Shaping an antibody against an Lrp/AsnC family regulator

This site on an Lrp/AsnC family transcriptional regulator from the TACK group mixes greasy strand residues, charged helices and a loop with exposed backbone. A binder must cover the nonpolar parts without stranding polar groups that would otherwise bond to water. Every structure and binding effect here is computed, not measured.

Target: METGYILFSLKPGQKKDFILRIRKVKHVKEARLVLGNWDAIAKVEAEDVKELEKVFFNNIDKIPGLASSRLYIKACPRTRK

Starting antibody Fv: VH: QVQLVQSGAEVKKPGSSVKVSCKASGGLSPFDTISWVRQAPGQGLEWMGWILPVFDLTNYAQKFQGRVIITADESSNTAYMELNSLKSEDTAVYYCAKNGEFKDSDDDWVEIDVMDIWGQGTMVTVSS VL: DIVLTQTPLSLPVSLGDQASISCRSSQSLEDSDGNTLLHWYLQKPGQSPKLLIYKVSDRASGVPDRFSGSGSGTDFTLKISRVEAEDLGVYFCSQTLSSKVITFGAGTKLELK

Folding the sequences together gives this model.
């Protein structure tokens, strides 16, 4: 099980529609709007890094209203579990 | 309820460094941002920088770039602020603070970059 | 940097008075979605700052309704309808519109005459 986090910048006026769409993606465990430096943040989980990357590029990165996104995958040394 | 507990007061000589800790006693959410703010005696509040621990992302006020290092240890729910090359004008109370989580009109949680929860402060005195 | 100018710097009051504190921003604090990122803090003597009001007018948890915030664009006001002893201290406005550089006003000391 691998965990990733995604930072989003959104186009103006798109926050509510975006958050509803991202929450419907199977691998997304939690998502919240942010008022500040970015517009939204999400937690994603998958069996491995390749699946996380597929979900990101195939499902998440294509959601309408997205201006930019950045995926962070936590390497999982044995002490992080 | 998250509570931020900071390390104790320090007395330092000019040219030295100080590292202040800030432990979140209830844990930190992956969405939490920790800011550091200082207040010199009789003065106002001065923002130094923030960290988003889950991404190990930092941002520093220009005044402190090159002298401040903000870090976090997720396993201990602790953030740290290190200030190097101390001068007498760095004498201040140093606070950590956490961003706020609020419900909007649609009953959704929203993260707001406002300093909702503050630590108790750490007095750092720089004197010869 | 966004400069926040508070007036007055000192506000002597009697208990039960109405108090009004102004915060003026060097530029608009509205984001592209219509949110206005202006906040108010109270620092009581010997204590850490505490959040009173966020986003101009929203009271933080546990903040009495005698505190109200208003304003838009560059001009903001904090009002206390009936000052109580527990309200004494220094009030700061703050902005987070440009999260890379967070700024504070210089503070307004609310004190007894």
């Amino acid at each position: 099980m691998e965990t990733g986090y995604i930072l989003f910048s959104l186009k103006p006026g798109q926050k509510k529609d975006f958050i509803l769409r991202i929450r419907k993606v199977k691998h997304v465990k939690e998502a919240r709007l942010v008022l500040g430096n970015w517009d939204a943040i999400a937690k994603v989980e998958a069996e491995d890094v390749k699946e996380l990357e597929k979900v990101f590029f195939n499902n998440i990165d294509k959601i309408p209203g997205l201006a930019s996104s950045r995926l962070y995958i936590k390497a999982c040394p044995r002490t992080r579990k | 309820q998250v509570q931020l507990v900071q390390s104790g007061a320090e007395v330092k000589k000019p040219g030295s460094s100080v590292k202040v800790s800030c432990k979140a006693s209830g844990g930190l959410s992956p969405f939490d941002t920790i800011s550091w703010v200082r207040q010199a005696p009789g003065q106002g509040l001065e923002w130094m920088g923030w960290i988003l621990p889950v991404f190990d992302l930092t941002n520093y006020a220009q005044k402190f770039q090159g002298r401040v290092i903000i870090t976090a240890d997720e396993s201990s729910n602790t953030a740290y602020m290190e200030l190097n090359s101390l001068k007498s004008e760095d004498t201040a109370v140093y606070y950590c603070a956490k961003n706020g989580e609020f419900k909007d009109s649609d009953d959704d949680w929203v993260e707001i970059d406002v300093m909702d929860i503050w630590g108790q402060g750490t007095m750092v005195t720089v004197s010869s | 940097d966004i400069v926040l100018t508070q007036t007055p710097l000192s506000l002597p009051v009697s208990l039960g008075d109405q108090a009004s504190i102004s915060c003026r921003s060097s530029q608009s604090l509205e984001d592209s979605d219509g949110n206005t990122l202006l906040h108010w803090y109270l620092q009581k003597p010997g204590q850490s700052p505490k959040l009173l009001i966020y986003k101009v007018s929203d009271r933080a948890s546990g903040v009495p309704d005698r505190f109200s915030g208003s304003g838009s664009g560059t001009d903001f006001t904090l009002k206390i309808s009936r000052v109580e002893a527990e309200d004494l201290g220094v009030y700061f406005c703050s902005q987070t519109l440009s999260s890379k550089v967070i700024t504070f006003g210089a503070g307004t000391k609310l004190e007894l005459k």

Numbering is sequential along each chain. H: and L: mark the antibody's heavy and light chains, and unprefixed residues are the target's. Each variant is made from, and compared with, the working design, the best so far.

Problem: What happens with alanine in place of H:Asp104 and asparagine in place of L:Ser99?

Solution: Predicted binding is reduced. The aspartate formed a salt bridge with Lys16, which alanine cannot do, and the serine hydrogen-bonded to the Asn37 backbone. The variant cannot be placed reliably, so its contacts are unknown.

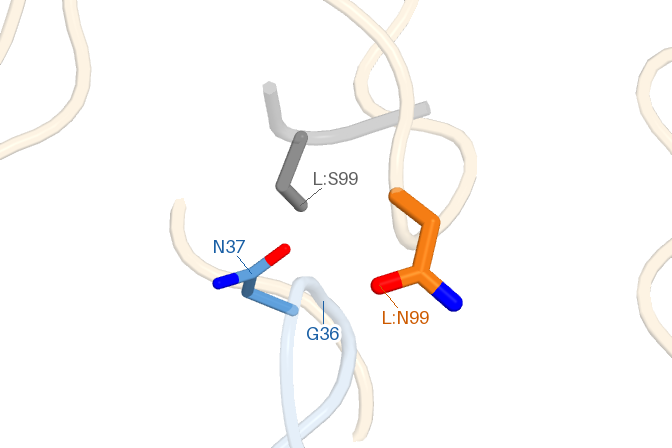
Asparagine in place of L:Ser99, overlaid on the earlier pose near Gly36 and Asn37, with the old side chain gray, the new one orange and target residues blue. Throughout, dashed lines are the polar contacts of just the one model drawn; some don't hold up in repeat predictions, and the text doesn't count them.

Problem: What about glutamate in place of H:Asp106 and arginine in place of L:Asp33?

Solution: Computed binding goes down sharply. H:Asp106 paired with Lys16, while L:Asp33 paired with Lys15 and bonded to the Gly13 backbone. Arginine might repel Lys15, despite removing a negative charge near Asp39, but the new pose is too uncertain to tell.

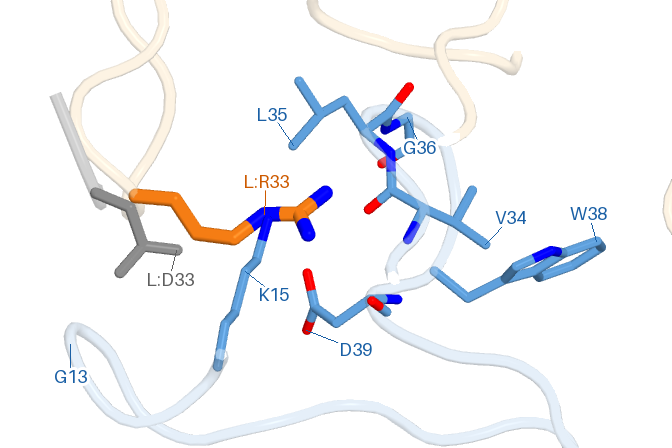
Arginine in place of L:Asp33, overlaid on the earlier pose near Gly13, Lys15 and Asp39.

Problem: How does the design fare with isoleucine in place of H:Glu111 and phenylalanine in place of H:Asp113?

Solution: Predicted binding is greatly improved, and this becomes the working design. In the third heavy-chain loop, isoleucine gives up a salt bridge to Arg32 but still lies against Arg32 and Val34, keeping the backbone bonds to Leu33 and Leu35. Phenylalanine trades a hydrogen bond to Asn37 for packing against it. Nonpolar side chains probably suit this stretch because burying carboxylates means stripping away their water.

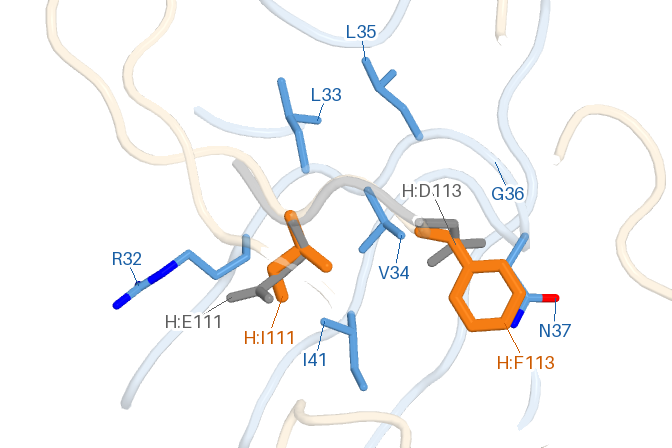
Isoleucine in place of H:Glu111 and phenylalanine in place of H:Asp113, along Arg32 to Asn37.

Problem: What follows from leucine in place of H:Trp109 and phenylalanine in place of H:Ile111?

Solution: Computed binding goes down. Leucine, like tryptophan, only grazes the target, and phenylalanine keeps isoleucine's partners. Elsewhere H:Leu52 loses Trp38 while H:Asp108 gains a salt bridge to Lys16, so the contacts offer no clear cause.

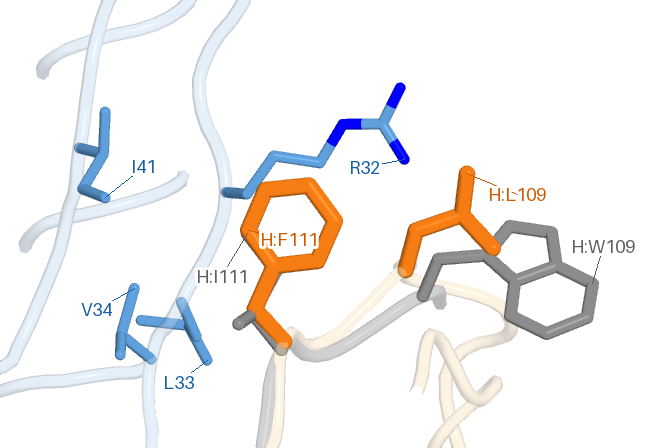
Leucine in place of H:Trp109 and phenylalanine in place of H:Ile111, near Arg32, Leu33 and Val34.

Problem: And phenylalanine in place of H:Leu52, with asparagine in place of L:Ser98?

Solution: Predicted binding is improved, and both changes are kept. Position 52 exchanges packing on Trp38 for a light touch on Ile41, and position 98 brushes Asn37 instead of Gly36. The benefit may be indirect: H:Glu101 now rests against Arg32, and H:Asp106 and H:Asp108 gain contacts with Lys16, although H:Phe113 loses its backbone bond to Leu35.

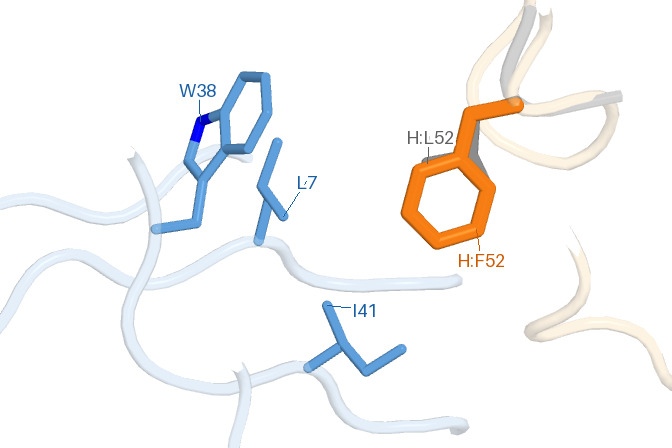
Phenylalanine in place of H:Leu52, near Leu7, Trp38 and Ile41.

Problem: What do proline in place of H:Phe52 and glycine in place of H:Asp108 do?

Solution: They greatly reduce predicted binding. Neither holds a steady contact, so the touch on Ile41 and the salt bridges to Lys16 and Arg23 vanish. H:Asp104 also loses Lys16. Lost charge pairing could be responsible, as could altered loop shapes, since proline restricts a backbone and glycine loosens it.

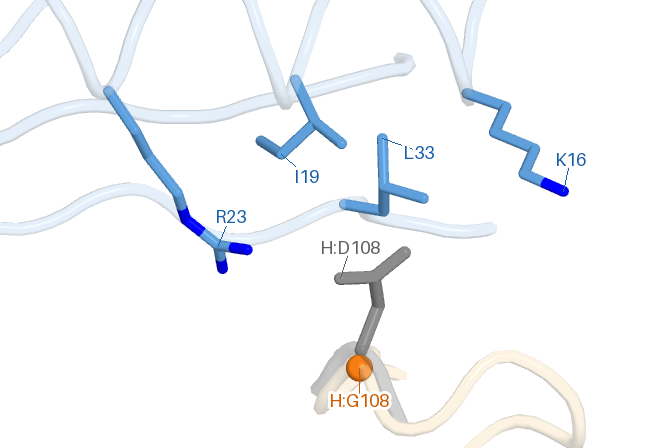
Glycine in place of H:Asp108, near Lys16 and Arg23.

Problem: What comes of tyrosine in place of H:Ile112 and aspartate in place of L:Asn98?

Solution: Predicted binding is essentially unchanged, and the working design stays. Tyrosine covers Leu35 as isoleucine did. Aspartate adds a hydrogen bond to Asn37, while L:Lys55 loses contact with Leu35.

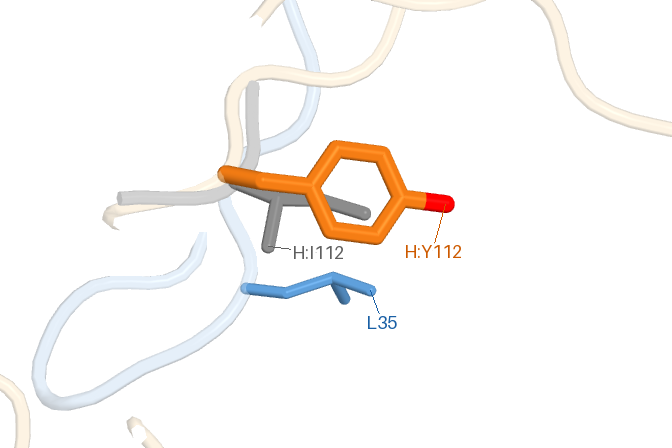
Tyrosine in place of H:Ile112, beside Leu35.

Problem: How about tyrosine in place of H:Phe31 and valine in place of H:Phe55?

Solution: Computed binding barely moves, so neither is kept. Tyrosine retains most of the ring's contacts and hydrogen-bonds to Glu30. Valine reaches only Tyr72, leaving Tyr5, Ile6, Leu7 and Ile41, and several contacts with Arg32 also go. Gains and losses may cancel.

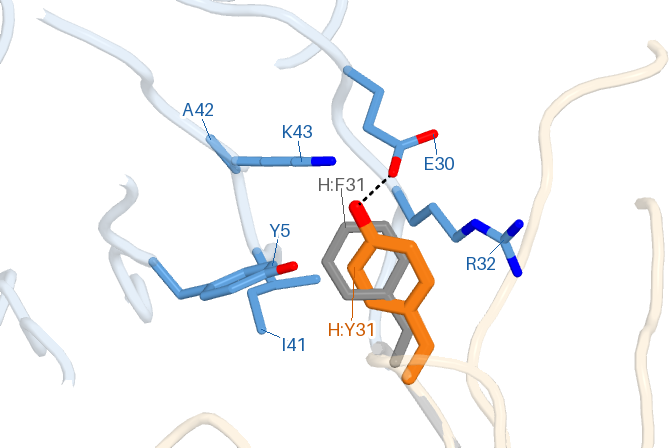
Tyrosine in place of H:Phe31, near Tyr5, Glu30, Arg32 and Ile41.

Problem: What is the effect of tryptophan in place of both H:Phe55 and H:Glu101?

Solution: Computed binding goes up, giving a new working design. H:Trp55 spans Tyr5, Leu7, Ile41 and Tyr72, much as phenylalanine did. H:Trp101 lies against Arg32, whose salt bridge passes from the old glutamate to H:Asp108. Broad rings can suit both a greasy strand surface and arginine's flat charged group, so either change may contribute.

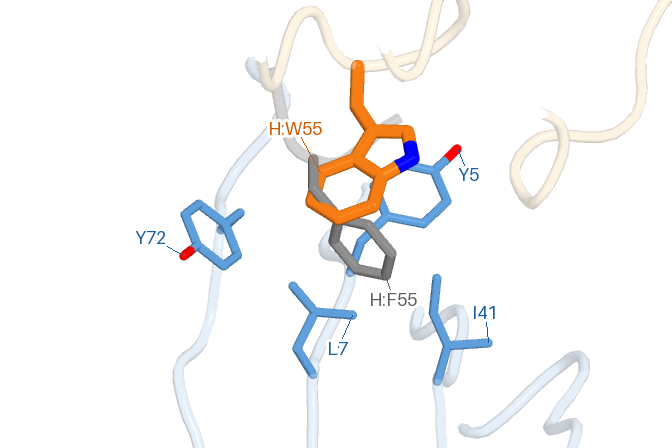
Tryptophan in place of H:Phe55, near Tyr5, Leu7, Ile41 and Tyr72, with the old binder overlaid on the new pose.

Problem: What happens with isoleucine in place of both H:Phe31 and L:Leu37?

Solution: Predicted binding is much reduced. The ring reached Tyr5, Glu30, Arg32, Ile41, Ala42 and Lys43, whereas isoleucine keeps only Tyr5 and Ile41. L:Ile37 merely skims Leu35, where leucine packed, and L:Lys100 loses Trp38. Thinner coverage is a plausible cause.

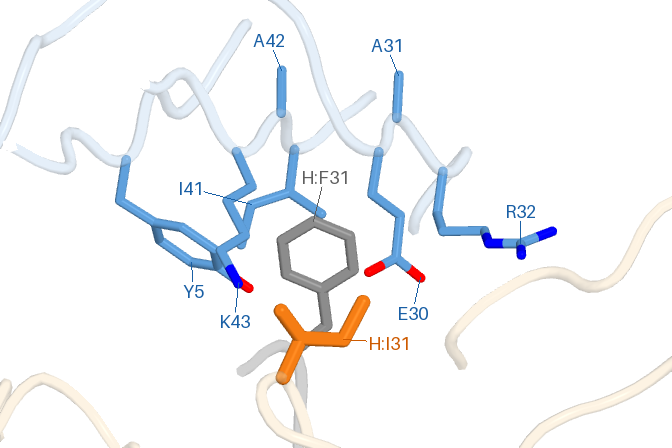
Isoleucine in place of H:Phe31, near Tyr5, Glu30, Arg32 and Ile41.

Problem: And valine in place of H:Phe31, with leucine in place of H:Ile112?

Solution: Computed binding drops steeply. Valine touches Ile41 alone, while leucine still meets Leu35. Alongside the tyrosine and isoleucine variants, this suggests that position 31 needs a ring's reach, though each carried a second change.

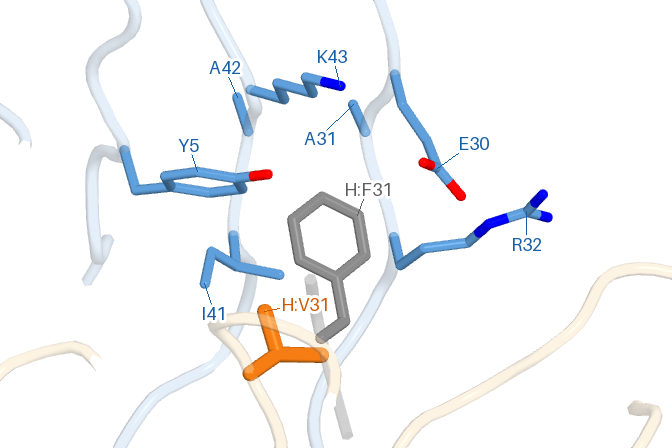
Valine in place of H:Phe31, near Tyr5, Arg32 and Ile41.

Problem: What about phenylalanine in place of H:Ile111 and asparagine in place of L:Ser99?

Solution: Predicted binding is greatly reduced. Phenylalanine keeps Val34 and the backbone bonds but loses Arg32. Serine bonded closely with Asn37; asparagine instead bonds to the backbone of Leu35, Asn37 and Trp38, and L:Lys100 loses its bond to Asn37. Both changes appeared in earlier setbacks, hinting that these positions have little room for bulk.

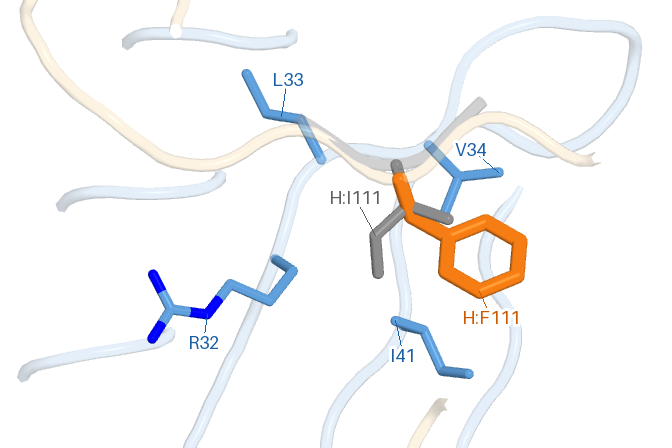
Phenylalanine in place of H:Ile111, near Arg32, Leu33 and Val34.

Problem: What do leucine in place of H:Ile112 and tyrosine in place of L:Leu37 bring?

Solution: Computed binding goes far down. Both still contact Leu35, and tyrosine adds Gly36. Yet H:Phe31 loses Ala42 and Lys43, and H:Phe113 loses Trp38, so the pair may shift how the antibody sits.

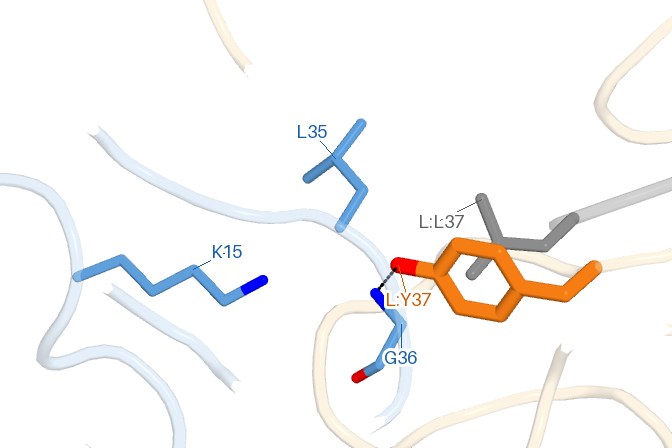
Tyrosine in place of L:Leu37, near Lys15, Leu35 and Gly36.

Problem: What follows from isoleucine in place of H:Val54 and tyrosine in place of H:Trp55?

Solution: The reduction in predicted binding is large. Isoleucine meets Tyr5 but loses valine's backbone bond to Lys74. Tyrosine keeps Tyr5 while abandoning Leu7, Ile41 and Tyr72. Since valine at 55 was tolerated earlier, lost packing is probably not the whole explanation.

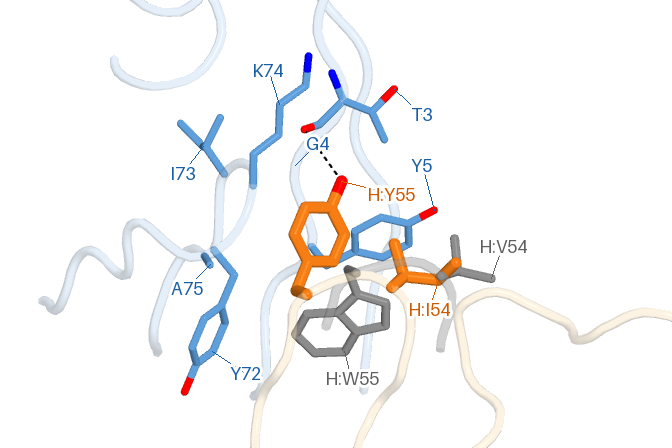
Isoleucine in place of H:Val54 and tyrosine in place of H:Trp55, near Tyr5, Tyr72 and Lys74.

Problem: How does the design fare with leucine in place of H:Pro30 and aspartate in place of H:Phe113?

Solution: Predicted binding falls heavily. Leucine keeps Tyr5 and reaches Lys43, which H:Phe31 loses. Aspartate regains a backbone bond to Leu35 but forfeits the ring's packing on Val34 and Trp38. This fits the earlier inference that position 113 prefers a nonpolar side chain.

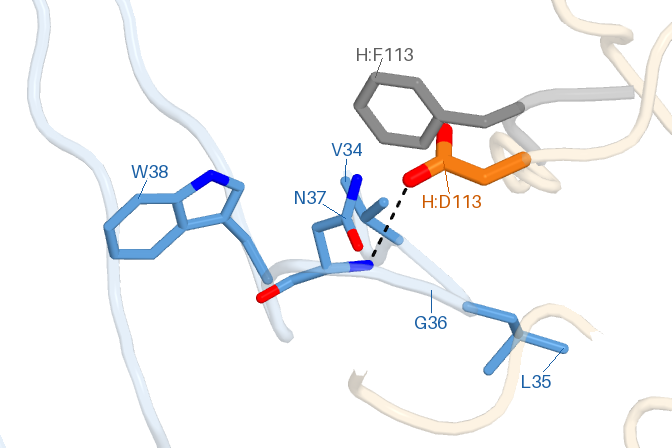
Aspartate in place of H:Phe113, near Val34, Leu35 and Trp38.

The best design overall carries H:Phe52, H:Trp55, H:Trp101, H:Ile111, H:Phe113 and L:Asn98. Its predicted binding is far above the start's, with a confidently modelled interface.

Final design: VH: QVQLVQSGAEVKKPGSSVKVSCKASGGLSPFDTISWVRQAPGQGLEWMGWIFPVWDLTNYAQKFQGRVIITADESSNTAYMELNSLKSEDTAVYYCAKNGWFKDSDDDWVIIFVMDIWGQGTMVTVSS VL: DIVLTQTPLSLPVSLGDQASISCRSSQSLEDSDGNTLLHWYLQKPGQSPKLLIYKVSDRASGVPDRFSGSGSGTDFTLKISRVEAEDLGVYFCSQTLNSKVITFGAGTKLELK

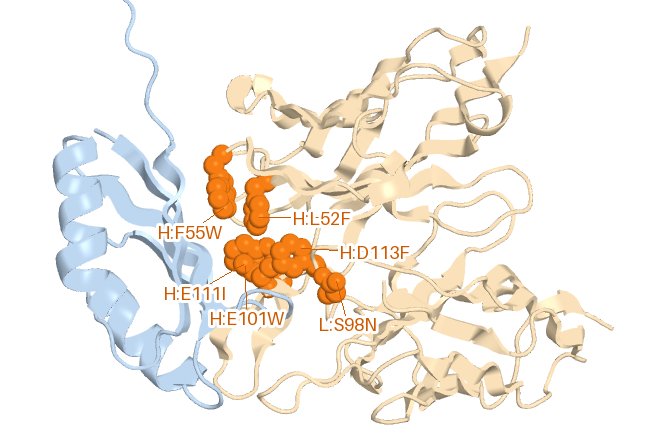
The final complex, with the target pale blue, the binder pale orange and side chains that differ from the start as orange spheres.

What does this target want? Changes came in pairs, so single-position lessons remain inferences. The predictions favor an aromatic ring at H:31, and tryptophans at H:55 and H:101, covering the strand surface around Tyr5, Arg32, Ile41 and Tyr72. They favor isoleucine at H:111, its backbone bonded to Leu33 and Leu35, and phenylalanine at H:113. Leu35 is best flanked by H:Ile112 and L:Leu37, and Asn37 met by the small, polar L:Ser99. Aspartates at H:104, H:106, H:108 and L:33 complement the basic helix residues.

The predictions disfavor removing or reversing those charges, placing carboxylates at H:111 and H:113, shrinking H:31 to a branched side chain, and enlarging H:111 or L:99. Even mild swaps around Leu35, such as leucine at H:112 or isoleucine at L:37, call for caution.